# Substitutions in a nanobody against a Bacillaceae adenylyltransferase/cytidyltransferase family protein

The target is an adenylyltransferase/cytidyltransferase family protein from Bacillaceae, or possibly one domain of it.

Target sequence: MNKIKTISQLKYIAEKEREKKHKIVLCHGCFDLLHIGHLRHLKAAKKFGDILIVTITKDEFVNKGKGRPAFTEKYRTEMLASLEIVDYVGINEWPSAVNSLYDIRPDYFVKGSDYRNRGEYTNPNIYKEEEVCANIGTIIKYTDELTSSSTKLINEYFTLQEI

Starting nanobody, numbered sequentially along the chain: QLQLVESGGGLVQPGGSLRLSCEASGFTSGIKSVGWYRQAPGKQRELVAFITSKGKIAYADSVKGRFTISRDNAKNTVYLQMNSLRPEDTAIYYCAADALREGVYEEYWGKGTPVTVSS

Nothing here is measured in the laboratory: every structure and outcome is a computed prediction.

## Variant 1: K to P at position 54

Predicted affinity is essentially unchanged, and the starting design remains the running best. In the binder's CDR2, K54 only grazes target E131, A134 and N135, and proline keeps a faint contact with E131. The lysine apparently has little to lose.

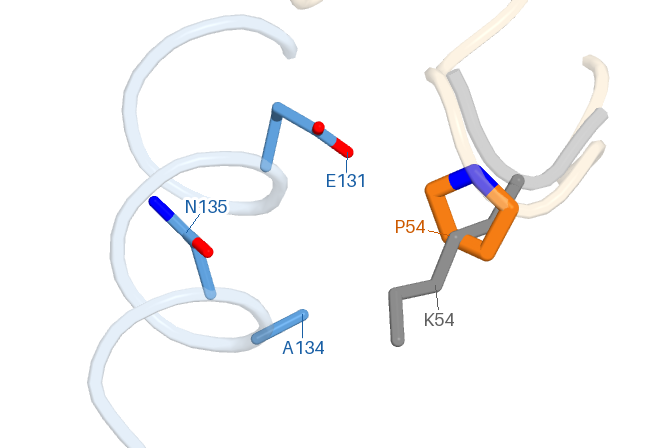
K to P at position 54, with the old side chain gray, the new one orange and target E131, A134 and N135 blue. The close-ups each come from a single predicted structure, whose polar contacts are dashed; the text goes by what most predictions agree on, which may be fewer bonds.

## Variant 2: T to N at position 52

Predicted affinity decreases, so threonine stays. This CDR2 residue rests against target E131. With asparagine, the binder cannot be placed reliably, leaving no contacts to explain why one small polar side chain fares worse than another.

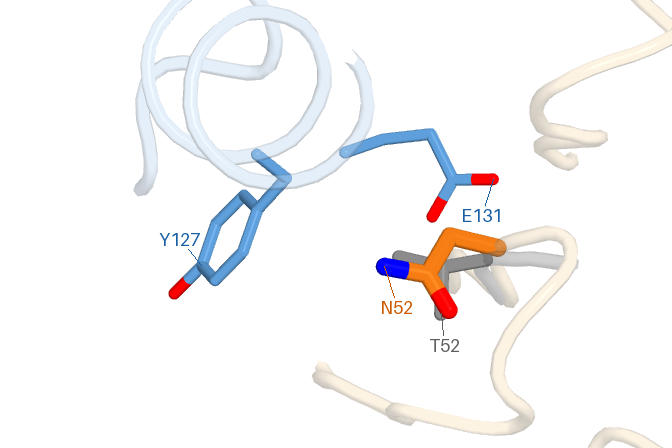
T to N at position 52, overlaid on the earlier pose beside target Y127 and E131.

## Variant 3: G to F at position 103

This variant ranks lower and is dropped. Binder G103, in CDR3, brushes target Y102 and D103, whereas the variant's placement is uncertain. A large ring may lack room, or the loop may need glycine's backbone freedom.

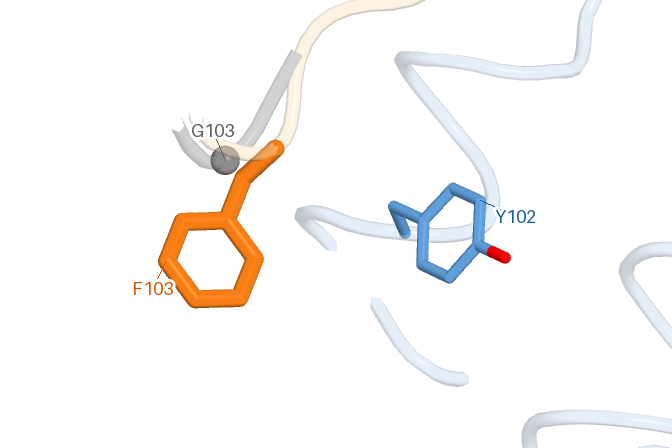
G to F at position 103, with target Y102.

## Variant 4: F to I at position 50

Predicted affinity falls sharply, and phenylalanine is retained. Binder F50, in CDR2, lies against target Y127 and K128; isoleucine yields no dependable model of the complex. A flat ring probably covers the tyrosine and the lysine's hydrocarbon stem better than a smaller, branched side chain can.

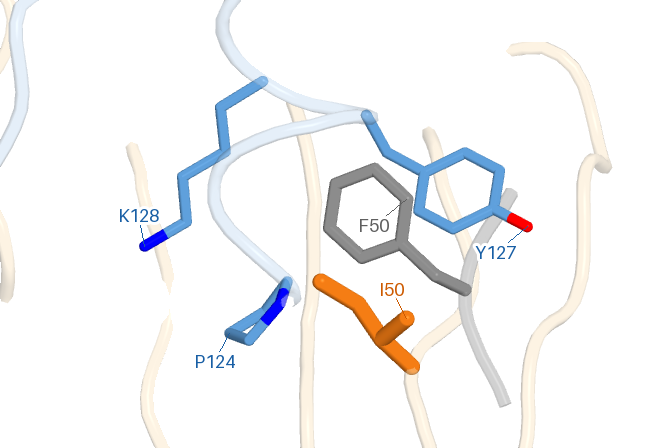
F to I at position 50, with target P124, Y127 and K128.

## Variant 5: K to L at position 32

The substitution is computed to be unfavorable and is not kept. Binder K32, in CDR1, makes only slight contact with target E131, yet the leucine variant has no reliable binding geometry. Opposite charges attract even without close packing, which may be what leucine gives up.

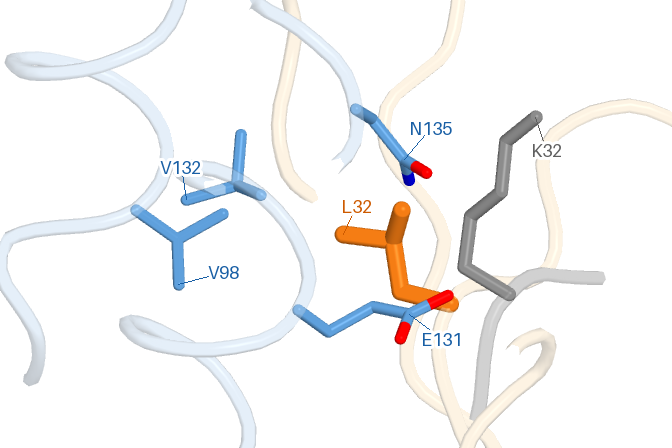
K to L at position 32, overlaid on the earlier pose beside target V98, E131, V132 and N135.

## Variant 6: T to R at position 52

This variant ranks far lower, so threonine again stays. Binder T52 sits against target E131, and although arginine could in principle pair with that glutamate, no trustworthy arrangement emerges. The long side chain may simply not fit.

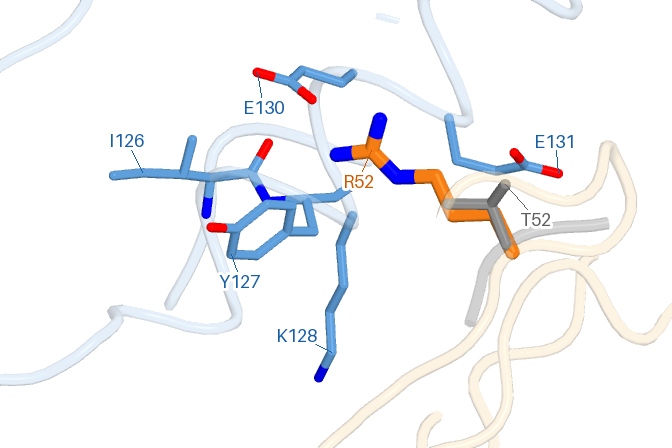
T to R at position 52, overlaid on the earlier pose beside target I126, Y127, K128, E130 and E131.

## Variant 7: D to F at position 98

The substitution is predicted to destabilize the complex greatly and is rejected. Binder D98, in CDR3, lies against target K128, which also forms a salt bridge with binder E107. The variant's contacts are uncertain, but phenylalanine plausibly removes a complementary charge while crowding the lysine.

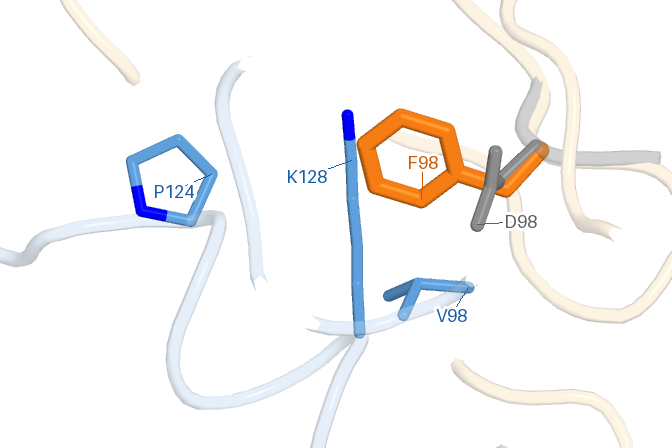
D to F at position 98, overlaid on the earlier pose beside target V98, P124 and K128.

## Variant 8: L to R at position 100

Predicted affinity holds about level, and the starting design is still the running best. In CDR3, leucine just reaches target Y102. Arginine lies more fully against that ring but brings its positive charge near target R105, so repulsion may cancel the better packing.

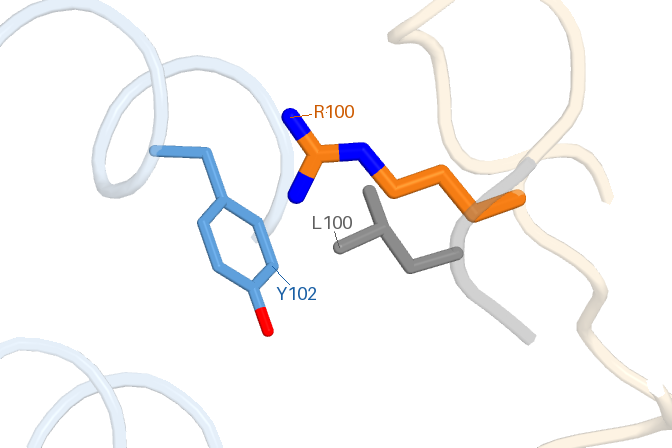
L to R at position 100, with target Y102.

## Variant 9: T to D at position 52

Predicted affinity rises sharply, and this variant becomes the running best. Aspartate rests against target E131 as threonine does, while neighboring binder S53 loses a hydrogen bond to that glutamate.

These contacts do not explain the gain, since neighboring carboxylates would ordinarily repel. Because the similarly sized asparagine ranks lower than threonine, and arginine far lower, the negative charge itself may matter, perhaps through an effect on the binder's own loops.

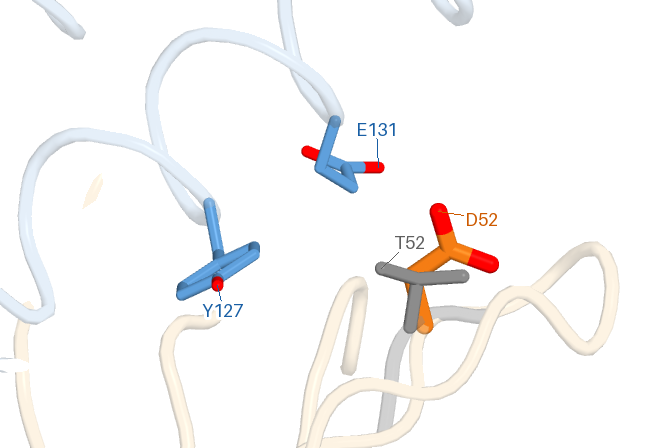
T to D at position 52, with target Y127 and E131.

## Variant 10: K to R at position 54

Predicted affinity increases, and the running best now carries both D52 and R54. Lysine only skims target A134 and N135, whereas arginine settles against A134. Its longer reach and flat guanidinium group may supply packing that neither lysine nor proline offers.

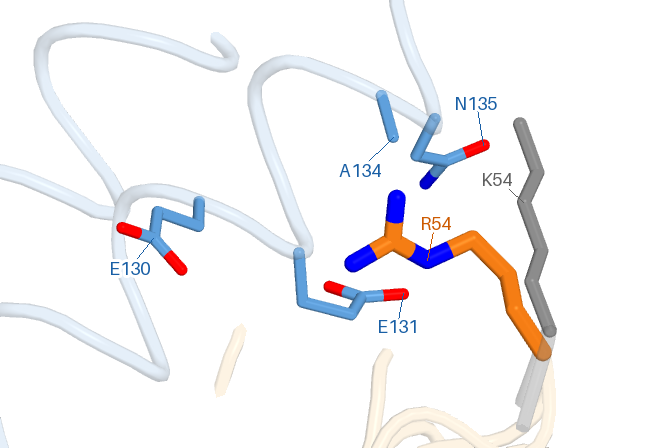
K to R at position 54, with target E130, E131, A134 and N135.

## Variant 11: D to T at position 52

The reversal is computed to be strongly unfavorable, so aspartate stays. Threonine still contacts target E131. Binder S53 gains backbone and side-chain hydrogen bonds to that residue, and binder R54 gains one to target N135.

However, target E131 loses its packing with binder K32 and its hydrogen bond with binder Y105, and binder L47 leaves target Y127. Position 52 may therefore influence how the whole nanobody sits, with the lost contacts worth more than the new ones.

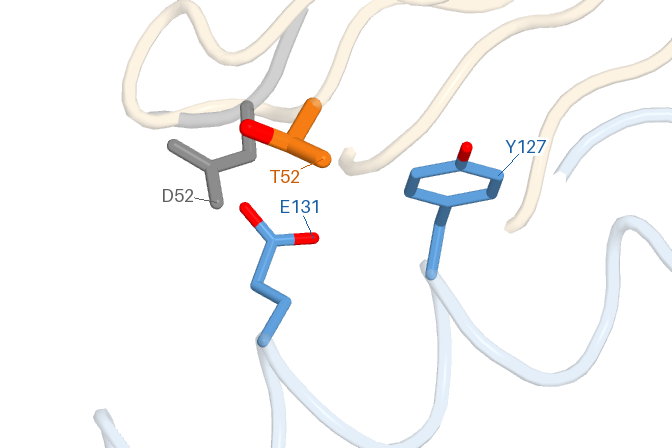
D to T at position 52, with target Y127 and E131.

## Variant 12: A to L at position 58

Predicted affinity falls steeply, and alanine is kept. In CDR2, A58 sits against target Y127, and leucine additionally reaches target Y121. Binder F50 gains contact with target P124, and binder S53 gains a backbone hydrogen bond to target E131.

Meanwhile, binder K32, Y37 and L47 lose their packing against target E131, P124 and Y127, respectively, and binder D52 comes close to the like charge of E131. The extra bulk seems to shift the binder into a poorer fit.

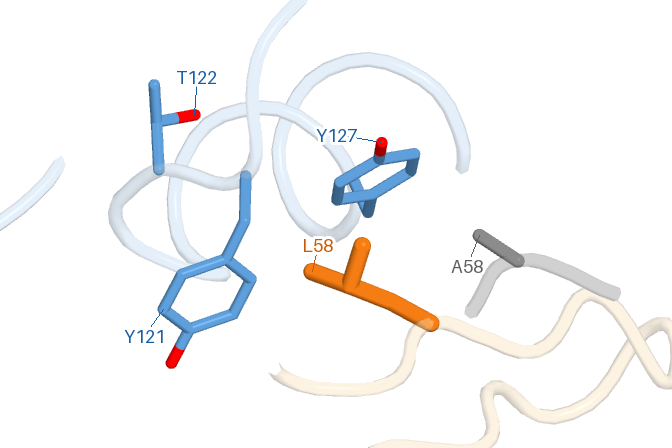
A to L at position 58, with target Y121, T122 and Y127.

## Variant 13: V to L at position 104

The substitution is computed to be about neutral and is not carried forward. In CDR3, valine scarcely meets target N99, while leucine lies against both N99 and target W94. The added contact brings no evident predicted benefit.

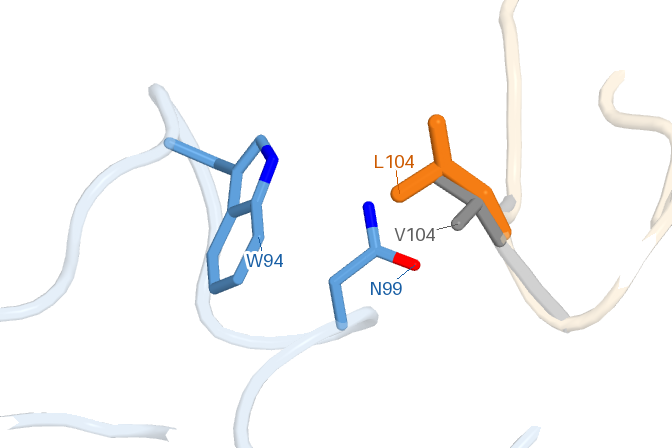
V to L at position 104, with target W94 and N99.

## Variant 14: K to L at position 32

This variant ranks far lower than the running best and is discarded. Binder K32 now lies against target E131, and leucine again leaves the complex poorly defined. The penalty is larger than in variant 5, consistent with a lysine that matters more once it sits closer to the glutamate.

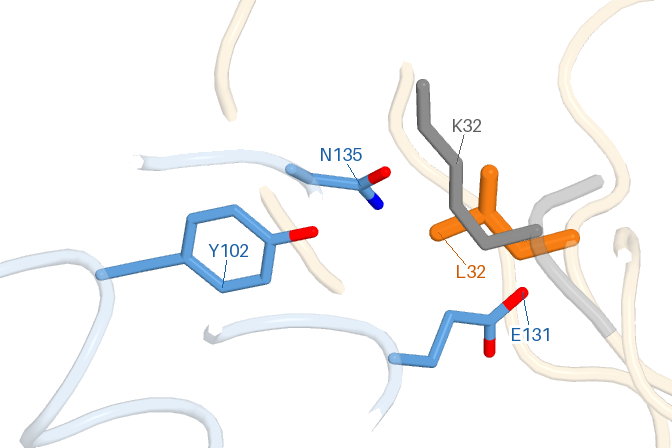
K to L at position 32, with target Y102, E131 and N135.

## Variant 15: D to F at position 98

Predicted affinity decreases greatly, so aspartate remains. Binder D98 still contacts target K128, and phenylalanine once more gives no credible placement. The same result in both backgrounds suggests a persistent preference for a small acidic residue, although size and charge are not tested separately.

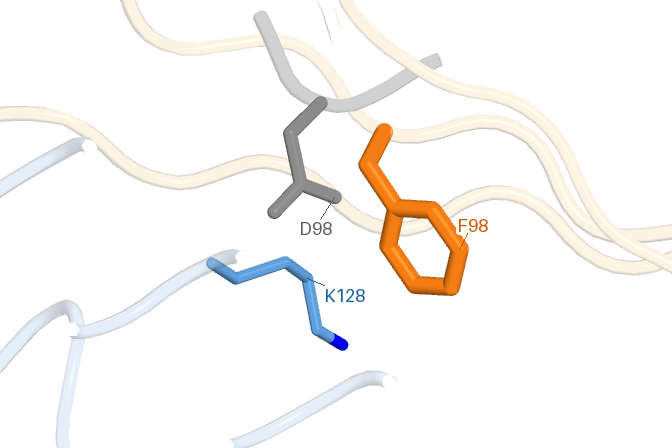
D to F at position 98, with target K128.

## Variant 16: Y to F at position 105

The substitution is predicted to destabilize the complex severely, and tyrosine is retained. In CDR3, Y105 lies against target V98, Y102 and V132, makes a backbone hydrogen bond to target N99, and hydrogen-bonds through its side chain to target E131 and N135.

Phenylalanine preserves the packing and the backbone bond, and also rests against N99, but loses the bonds to E131 and N135. New contacts from binder L47 to target T122 and from binder S53 to target E131 do not compensate. Since the side chains differ only by a hydroxyl, its hydrogen bonds are the likely reason.

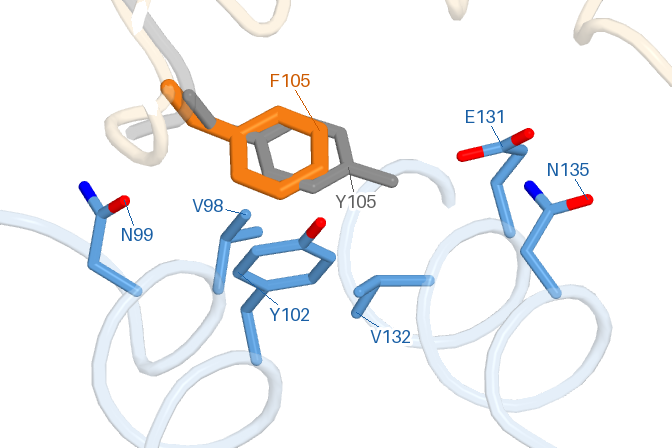
Y to F at position 105, with target V98, N99, Y102, E131, V132 and N135.

## The final design: T to D at position 52 and K to R at position 54

The best design overall is variant 10. It ranks far higher than the starting nanobody, and its interface is predicted with confidence.

Final sequence: QLQLVESGGGLVQPGGSLRLSCEASGFTSGIKSVGWYRQAPGKQRELVAFIDSRGKIAYADSVKGRFTISRDNAKNTVYLQMNSLRPEDTAIYYCAADALREGVYEEYWGKGTPVTVSS

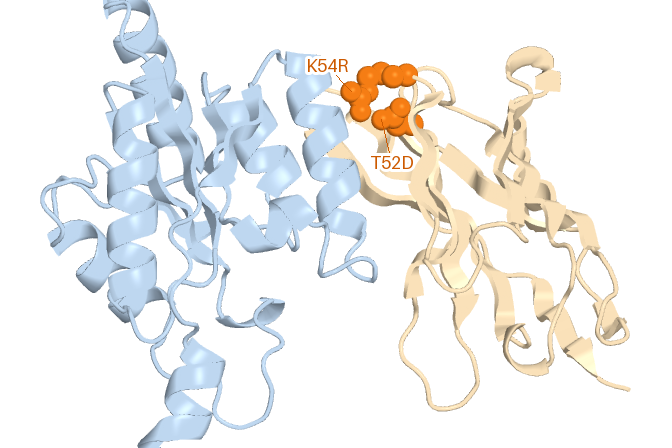
The final complex, with the target pale blue, the binder pale orange and the substituted side chains D52 and R54 as orange spheres.

## What the predictions favor against this target

The predictions favor aromatic side chains against the target's helices. Binder F50 covers target Y127 and K128, while binder Y105 covers target V98, Y102 and V132 and offers its hydroxyl to E131 and N135. Around them, framework residues Y37 and L47 meet target P124, binder L47 and a small A58 meet target Y127, and binder L100 meets target Y102.

They also favor mostly complementary charges: binder D98 and E107 beside target K128, binder K32 beside target E131, and binder K56 in a salt bridge with target E130. The exception is binder D52, strongly preferred despite lying against target E131. Arginine is preferred at binder position 54, where it reaches target A134. The roles of binder Y37, L47, K56 and E107 rest on modelled contacts alone, as none is substituted.

The changes to avoid in the binder are added bulk at positions 52, 58, 98 and 103, hydrophobic replacements for K32 or D98, and loss of the F50 ring or the Y105 hydroxyl. Extra contact alone, as at positions 100 and 104, does not ensure higher predicted affinity.